Interviewer: The target is a bacterial multi-ubiquitin domain-containing protein, with this sequence: MSESNVFEAEDVSAAVQAGRPVRDHGPYSVLIGDEALRFVGAVINDPIVTGSQILALARIRNAVEHQVFQILVTGRLEEISPDESVDLRAAGVEKFIVFESDSSYRMLVNDQSLEWGARQISGATLKTLAGVDVNDFDVWEIIVGGKDNLIGNKEFVDLTKPGVERFATKRFEAHIVVNAKPKIVHSRSLSYRDLVELAFPGSPHPANTVYTIDYDNGPHEFPEGSVVDGQYVHVKEGMEFYVIVSDQS

The starting nanobody is: QVQLVESGGGLVQAGGSLRLSCAASGRTNLFTRMAWFRRAPGKEREFVAAIRLVSDSQYYTDSVKGRFTISRDHAKNTVSLQMNSLRPEDTAVYYCAALRRFQLLPENVESWGQGTRVTVSA

Predicted structure:
């Protein structure tokens, strides 16, 4: 293989996430994303970047109608004005977000104050900003004096509406019934073998034993059905399972 | 639906100090910045200082840097402007402002206070 006098751009996001120093000299690869947290890499030579330079890397001409935020490794979002400078080597800046908006909104996520550059935010985005897995956790809008609202991953919340200001994440939890006994589960899907274990906890499950598993009160698209070995079922609050041993034949 | 109430204005001699205060109430989650603007006689409102409510990052117009300090009480939604080394050209009506737009222009202000007069005599 021929030797090369070239080298790759310093991956700023990877360095910051790993807790290692960002290289003193360029070029640098930075992540620039949108309000859906969809990131694209861009290369810049100078470690001192301005909001205007981030907009230019995003191919945006009209700086007046756009906002640039930096995402710090701490999870904090901080706005960068067009003429404001950030040193990629110093501040723990992981990523940048460009909003096509001239306004920002304040909210609480797990009691931490955050600023967001769009009037709407999705449940998946709230969980990502909270630093939790979007599939293992739920996010709730907290309603003072009322029932909290579950926010779906693809559902958008309008931050300008009255009373929309506070969100909390909680590990997914569903209350189901297995053979007339209440169970609490933390997975959005259960396998055939998961259900056997729930029905007969701590029992040996020989490989040649066959179980019949039926359910009702399931998800809207599949409100009732059966589960066979190798299959998974989507979990819904209040779902009932009937698990019985069938003789091997 | 945000109410802003200023206090602390008055008459002071050049070289003196004043502290302005602004208390915010109502739907305070609708703004991300509080700012002070001022209007001198015969002039338009101009930006003086601002603070971002999430990070406490501070911004100042050039003519007040090093003399004025904006701060806030996290518990009370209260923002203060400490004005030191006052000059006659600082004479103006000072307005508390609430914004959610990053450009600190009067036309971007969501809510204004009533204003408090500051007079700096020679």
């Amino acid at each position: 293989m021929s030797e090369s006098n070239v080298f790759e751009a310093e991956d700023v996001s990877a360095a910051v996430q790993a807790g290692r120093p960002v290289r003193d000299h360029g070029p640098y690869s930075v992540l620039i994303g949108d309000e859906a947290l969809r990131f694209v890499g861009a290369v810049i030579n100078d470690p001192i970047v301005t909001g205007s330079q981030i907009l230019a890397l995003a191919r945006i001409r009209n700086a007046v109608e756009h906002q640039v935020f930096q995402i710090l490794v701490t999870g904090r979002l901080e706005e960068i004005s067009p003429d404001e400078s950030v040193d990629l080597r110093a501040a723990g800046v992981e990523k940048f977000i460009v909003f096509e908006s001239d306004s920002s909104y304040r909210m609480l996520v797990n009691d931490q104050s955050l600023e967001w550059g769009a009037r709407q935010i999705s449940g998946a985005t709230l969980k990502t900003l909270a630093g939790v897995d979007v599939n293992d956790f739920d996010v709730w809008e907290i309603i003072v004096g009322g029932k909290d609202n579950l926010i779906g991953n693809k559902e958008f919340v309008d931050l300008t509406k009255p009373g929309v200001e506070r969100f909390a994440t909680k590990r997914f939890e569903a209350h189901i019934v297995v053979n007339a006994k209440p169970k609490i589960v933390h997975s959005r899907s259960l396998s055939y073998r998961d259900l056997v274990e729930l029905a007969f906890p701590g029992s040996p499950h020989p490989a040649n034993t066959v179980y019949t598993i039926d359910y009702d009160n399931g998800p809207h698209e599949f409100p009732e059905g059966s589960v066979v070995d190798g299959q998974y079922v989507h979990v819904k609050e209040g779902m009932e399972f009937y698990v019985i041993v069938s003789d091997q034949s | 639906q945000v109410q802003l109430v200023e206090s602390g204005g008055g008459l002071v001699q050049a070289g003196g100090s004043l502290r302005l205060s602004c208390a915010a109430s109502g739907r305070t989650n609708l703004f991300t910045r509080m700012a002070w603007f001022r209007r001198a006689p015969g002039k338009e409102r101009e930006f003086v200082a601002a603070i971002r409510l999430v990070s406490d990052s501070q911004y100042y117009t050039d003519s007040v840097k090093g003399r004025f300090t904006i701060s806030r009480d996290h518990a009370k939604n209260t923002v203060s402007l400490q004005m030191n080394s006052l000059r006659p050209e600082d004479t103006a009506v000072y307005y508390c402002a609430a914004l959610r737009r990053f450009q600190l222009l009067p036309e971007n202000v969501e809510s204004w206070g009533q204003g408090t007069r500051v007079t700096v005599s020679a």

Designer: All the structures and binding effects discussed here are computed, and none is measured.

Interviewer: Numbering sequentially along each chain, the first candidate makes the binder edits T32→N + F102→Y + Q103→R. What happens?

Designer: T32, in CDR1, hydrogen-bonds to target S104 and nestles against Y105, R106 and E115. In CDR3, F102 rests on target Q67 and D102, and Q103 grazes V64. The candidate is predicted to bind far more weakly. It has no reliable modelled pose, and no single edit can be blamed.

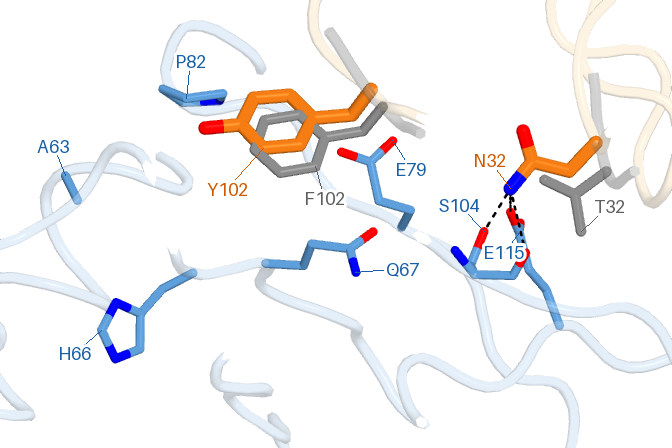
F102→Y + T32→N near target Q67, S104 and E115, with old side chains gray, new ones orange and target residues blue. These views use one predicted model apiece and draw its polar contacts as dashes; only those that persist from model to model count as bonds in the text.

Interviewer: What about L30→S + F102→R?

Designer: L30 leans on target T160, and F102 on Q67 and D102. This pair is expected to help and becomes the running best. S30 makes a backbone-to-backbone hydrogen bond with target R106. R102 forms a salt bridge with target E79, hydrogen-bonds to the backbone of A63 and H66, and lies against P82. The added polar contacts may outweigh binder R100 losing touch with target S103, though neither edit can be credited alone.

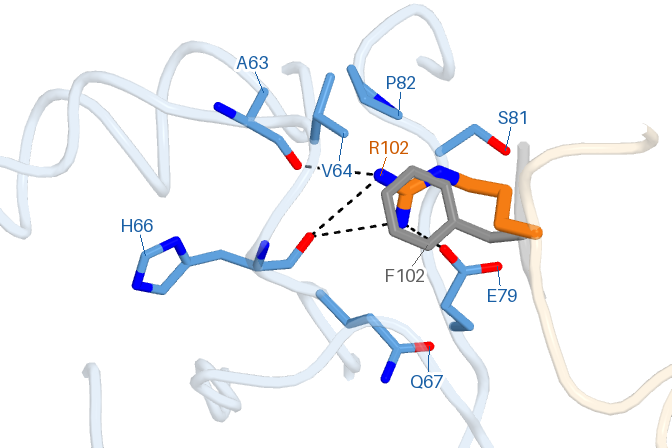
F102→R with target A63, H66, E79 and P82.

Interviewer: Building on that, how does N29→I + S30→G + T32→R fare?

Designer: N29 touches target E165, S30 bonds to R106, and T32 bonds to S104. Replacing them is predicted to be very damaging. No trustworthy pose emerges, but arginine may be too large for threonine's site, and glycine could loosen the loop.

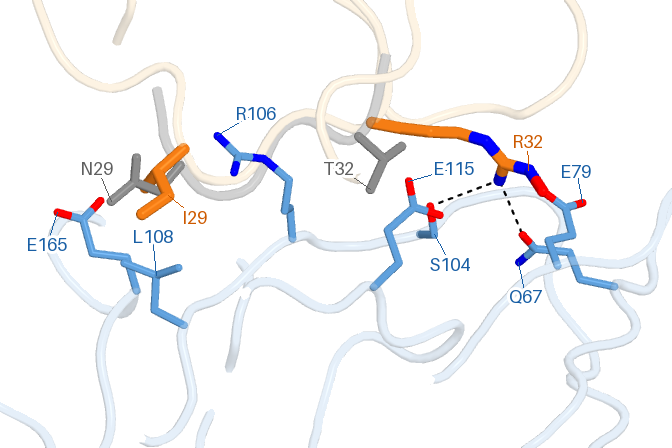
T32→R + N29→I with target S104, R106, E115 and E165.

Interviewer: And V54→R, in CDR2?

Designer: V54 sits against target R106, L114 and E115. With arginine, the nanobody is predicted to bind much more weakly. Its placement is uncertain, so I can only infer that a long, positive side chain fits poorly against these strands, close to the target's own R106.

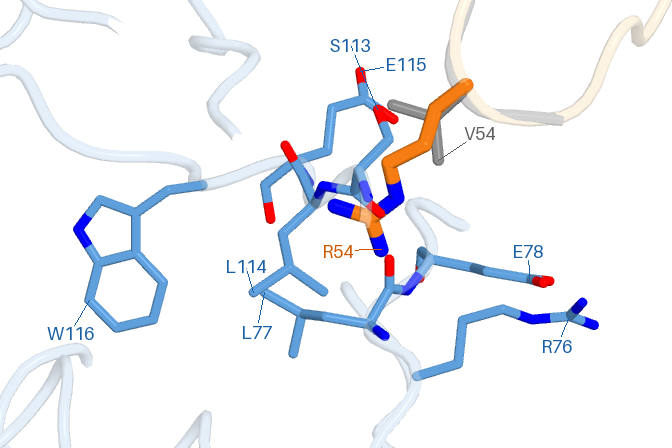
V54→R laid onto the earlier design's pose, beside target S113, L114 and E115.

Interviewer: What if the side chains shrink, with L53→V + V54→A?

Designer: Both original residues contact target R106, and V54 also meets L114 and E115. Trimming them is expected to hurt badly. There is no dependable pose to inspect, but shorter side chains would plausibly leave gaps where the originals cover the target.

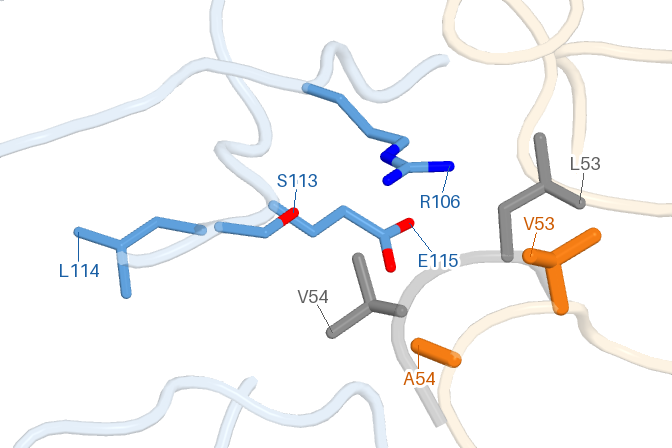
L53→V + V54→A with target R106, S113, L114 and E115.

Interviewer: What does N29→F do?

Designer: It replaces the asparagine lying against target E165, and the candidate is predicted to bind more weakly. The phenylalanine only brushes target R106, P162, G163 and V164. It seems to give up a contact without finding a pocket to bury its ring.

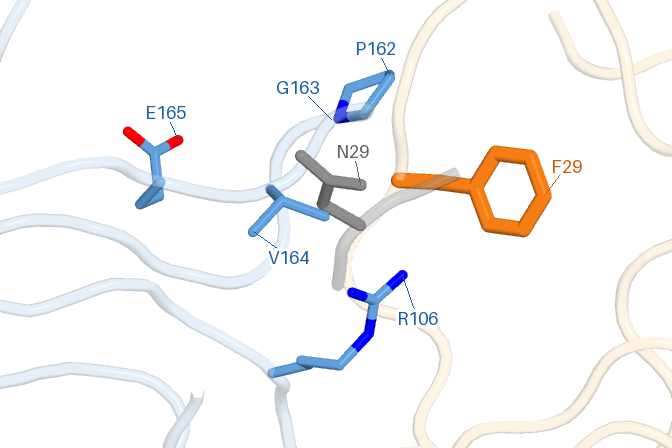
N29→F with target R106 and P162 through E165.

Interviewer: How about T32→N + R102→Y?

Designer: T32 hydrogen-bonds to target S104, while R102 engages E79 and the backbone of A63 and H66. The combination is predicted to be highly damaging, and its binding position is unresolved. Tyrosine cannot form a salt bridge, and asparagine lacks threonine's compact shape, so either could contribute.

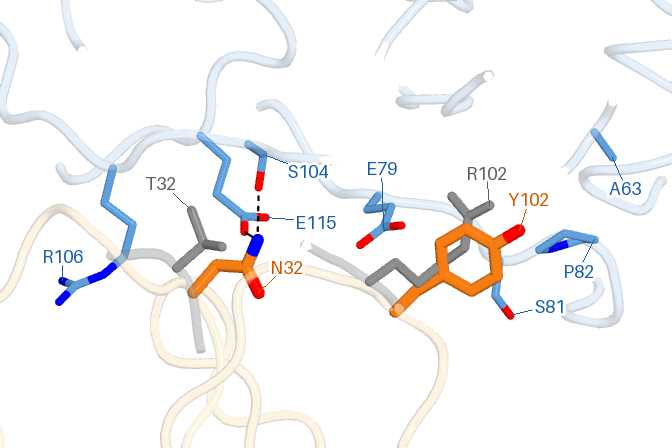
T32→N + R102→Y with target A63, E79, S104 and E115.

Interviewer: What comes of R33→K?

Designer: R33 forms salt bridges with target E79 and E115 and a hydrogen bond with S104. The lysine version is predicted to bind more tightly, making it the running best. Yet K33 loses those bonds and only skims target S104, so its own contacts don't explain the gain.

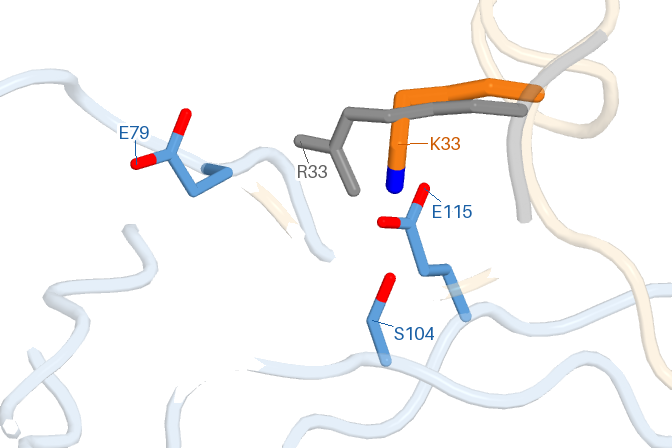
R33→K with target E79, S104 and E115.

Interviewer: With K33 in place, what about S30→N + T32→E + R100→L?

Designer: S30 now fits against target Y105 and R106 and hydrogen-bonds to the backbone of R106, L159 and G163. T32 bonds to target S104, while R100 pairs backbones with S104 and rests on Y105. These edits are expected to hurt greatly. The new contacts can't be assigned, though a glutamate at binder position 32 might be repelled by target E115.

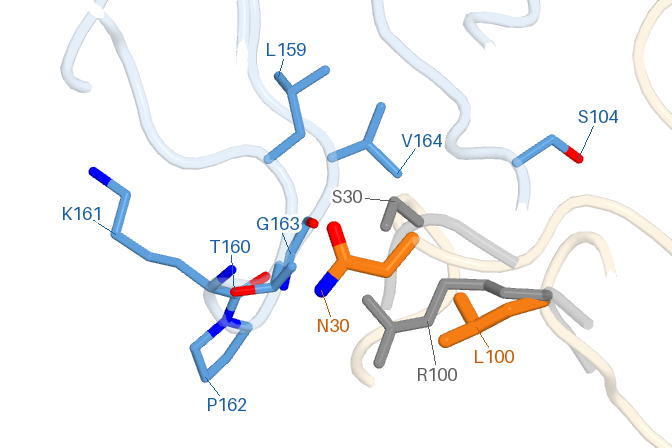
S30→N + R100→L laid onto the earlier design's pose, near target S104, L159 and G163.

Interviewer: And N29→S + S30→D + R102→Y?

Designer: N29 lightly touches target R106 and the loop around G163, and S30 bonds to both. R102 here bonds to the backbone of target H66 and D102. The candidate is predicted to bind far more weakly.

The pose shifts. S29 makes only glancing contacts, D30 holds just target G163, and Y102 lies against Q67, E79 and D102, keeping the backbone bond to D102. Binder K33 gains a salt bridge with target E79, but R27, T28 and T32 lose, respectively, the contact with target P162 and the hydrogen bonds to G163 and S104. That disruption of CDR1 may explain the result.

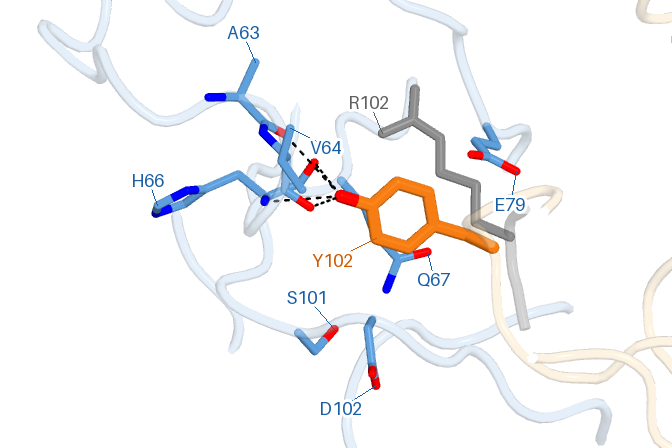
R102→Y with target H66, Q67, E79 and D102.

Interviewer: What happens with S30→R + S55→T?

Designer: S30 links target R106 with L159 and G163, and S55 sits against target E78. The pair is predicted to be very damaging. Both new residues make only faint contact, R30 with target R106 and P162 through V164, and T55 with R76 through E78. Binder N29 gains hydrogen bonds to target R106, but T28 loses its bond to G163. Arginine probably cannot fit where serine does, although T55 may share the blame.

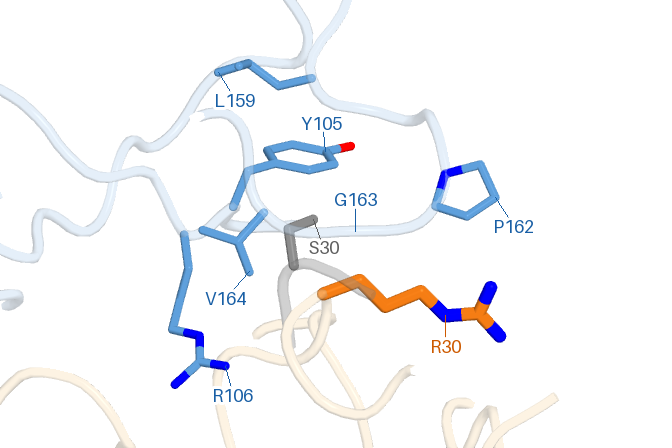
S30→R with target Y105, R106, L159 and G163.

Interviewer: How does R27→M + T28→V + Q103→R compare?

Designer: R27 rests on target P162, T28 pairs backbones with G163, and Q103 has no lasting target contact. The set is predicted to be advantageous and becomes the running best. M27 and V28 keep the same contacts, R103 finds no steady partner, and binder R102 loses its bond to target H66. Methionine may suit the nonpolar proline ring, but the contacts offer no clear explanation.

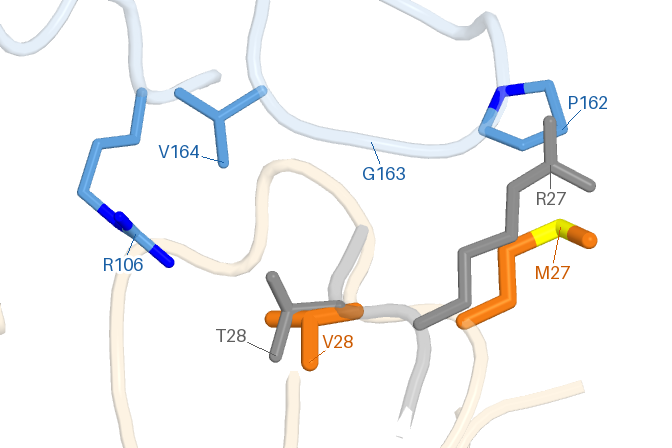
R27→M + T28→V with target R106, P162, G163 and V164.

Interviewer: From there, what about F31→Y + R102→Y?

Designer: The backbone of F31 hydrogen-bonds to target R106. R102 touches target Q67 and bonds to the backbone of A63 and D102. This candidate is predicted to bind much more weakly. Most of those contacts survive, and binder Y59 gains a hydrogen bond to target E79, but the bond to A63 disappears. That loss may matter, as may the added hydroxyl on binder Y31.

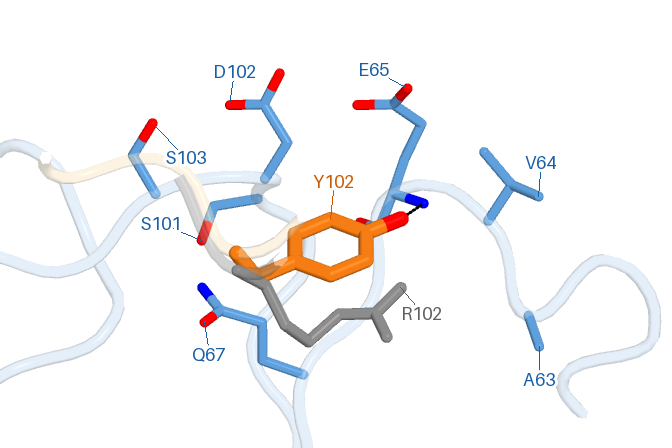
R102→Y with target A63, Q67 and D102.

Interviewer: And R102→K?

Designer: The arginine again starts out contacting target A63, Q67 and D102. Lysine is predicted to be tolerated, with binding about unchanged, so the running best keeps R102. K102 retains the contacts with target Q67 and D102 and hydrogen-bonds to the backbone of V64 and H66. Either flexible, positive side chain seems able to reach backbone carbonyls here.

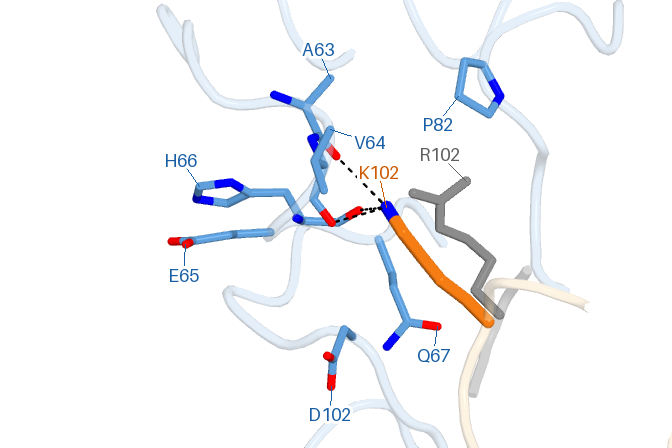
R102→K with target A63, V64, H66, Q67 and D102.

Interviewer: What is the effect of V28→N + R52→Y + V54→W?

Designer: V28 pairs backbones with target G163, R52 forms salt bridges with E79 and E115, and V54 fits against R106 and S113 through E115. Changing all three is expected to hurt severely. The complex can't be modelled with confidence, but tyrosine removes a charge facing two glutamates, and tryptophan may overfill valine's space.

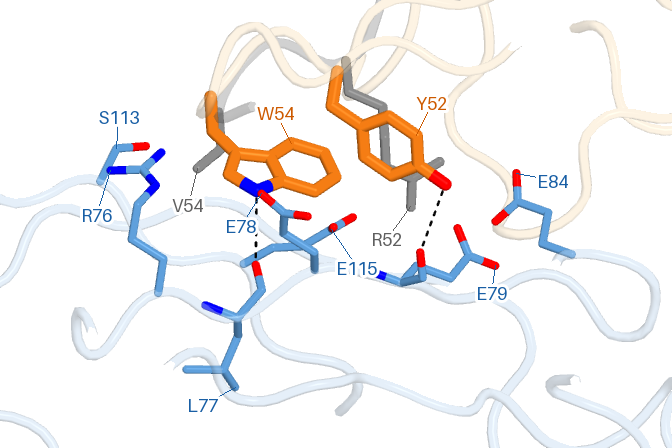
R52→Y + V54→W with target E78, E79, S113 and E115.

Interviewer: Which design is best overall?

Designer: The one carrying R27→M + T28→V + L30→S + R33→K + F102→R + Q103→R. It is predicted to bind far more tightly than the start, with a confidently modelled interface. Its sequence is: QVQLVESGGGLVQAGGSLRLSCAASGMVNSFTKMAWFRRAPGKEREFVAAIRLVSDSQYYTDSVKGRFTISRDHAKNTVSLQMNSLRPEDTAVYYCAALRRRRLLPENVESWGQGTRVTVSA

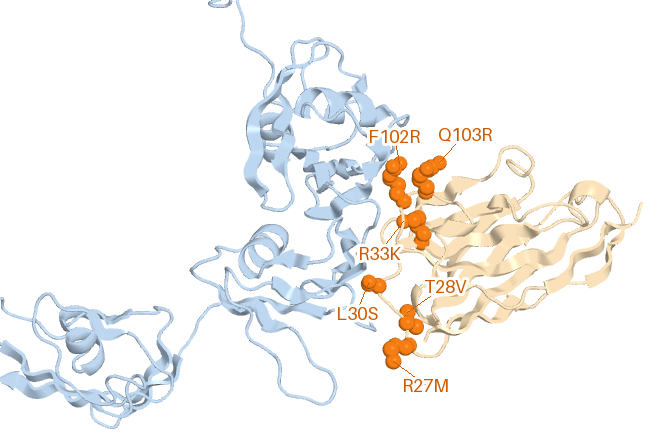
The whole final complex, with the target pale blue, the binder pale orange and side chains that differ from the start as orange spheres.

Interviewer: So what does this target want from a binder?

Designer: The predictions favor a CDR1 whose backbone hydrogen-bonds to target R106 and G163, with small hydroxyl-bearing residues at binder positions 30 and 32. They prefer lysine to arginine at 33, while M27, V28 and R103 are supported only as a group.

In CDR2, they favor positive R52 facing target E79 and E115, with the binder's nonpolar L53 and V54 against target R106. In CDR3, R100 pairs backbones with target S104, R101 forms a salt bridge with target D102, and binder position 102 suits arginine or lysine.

The clearest things to avoid in the binder are arginine at 54 and, less severely, phenylalanine at 29. The predictions also disfavor larger side chains at 30 and 32, tyrosine at 102, shrinking 53 and 54, and aromatics at 52 and 54, though that evidence comes only from combined edits.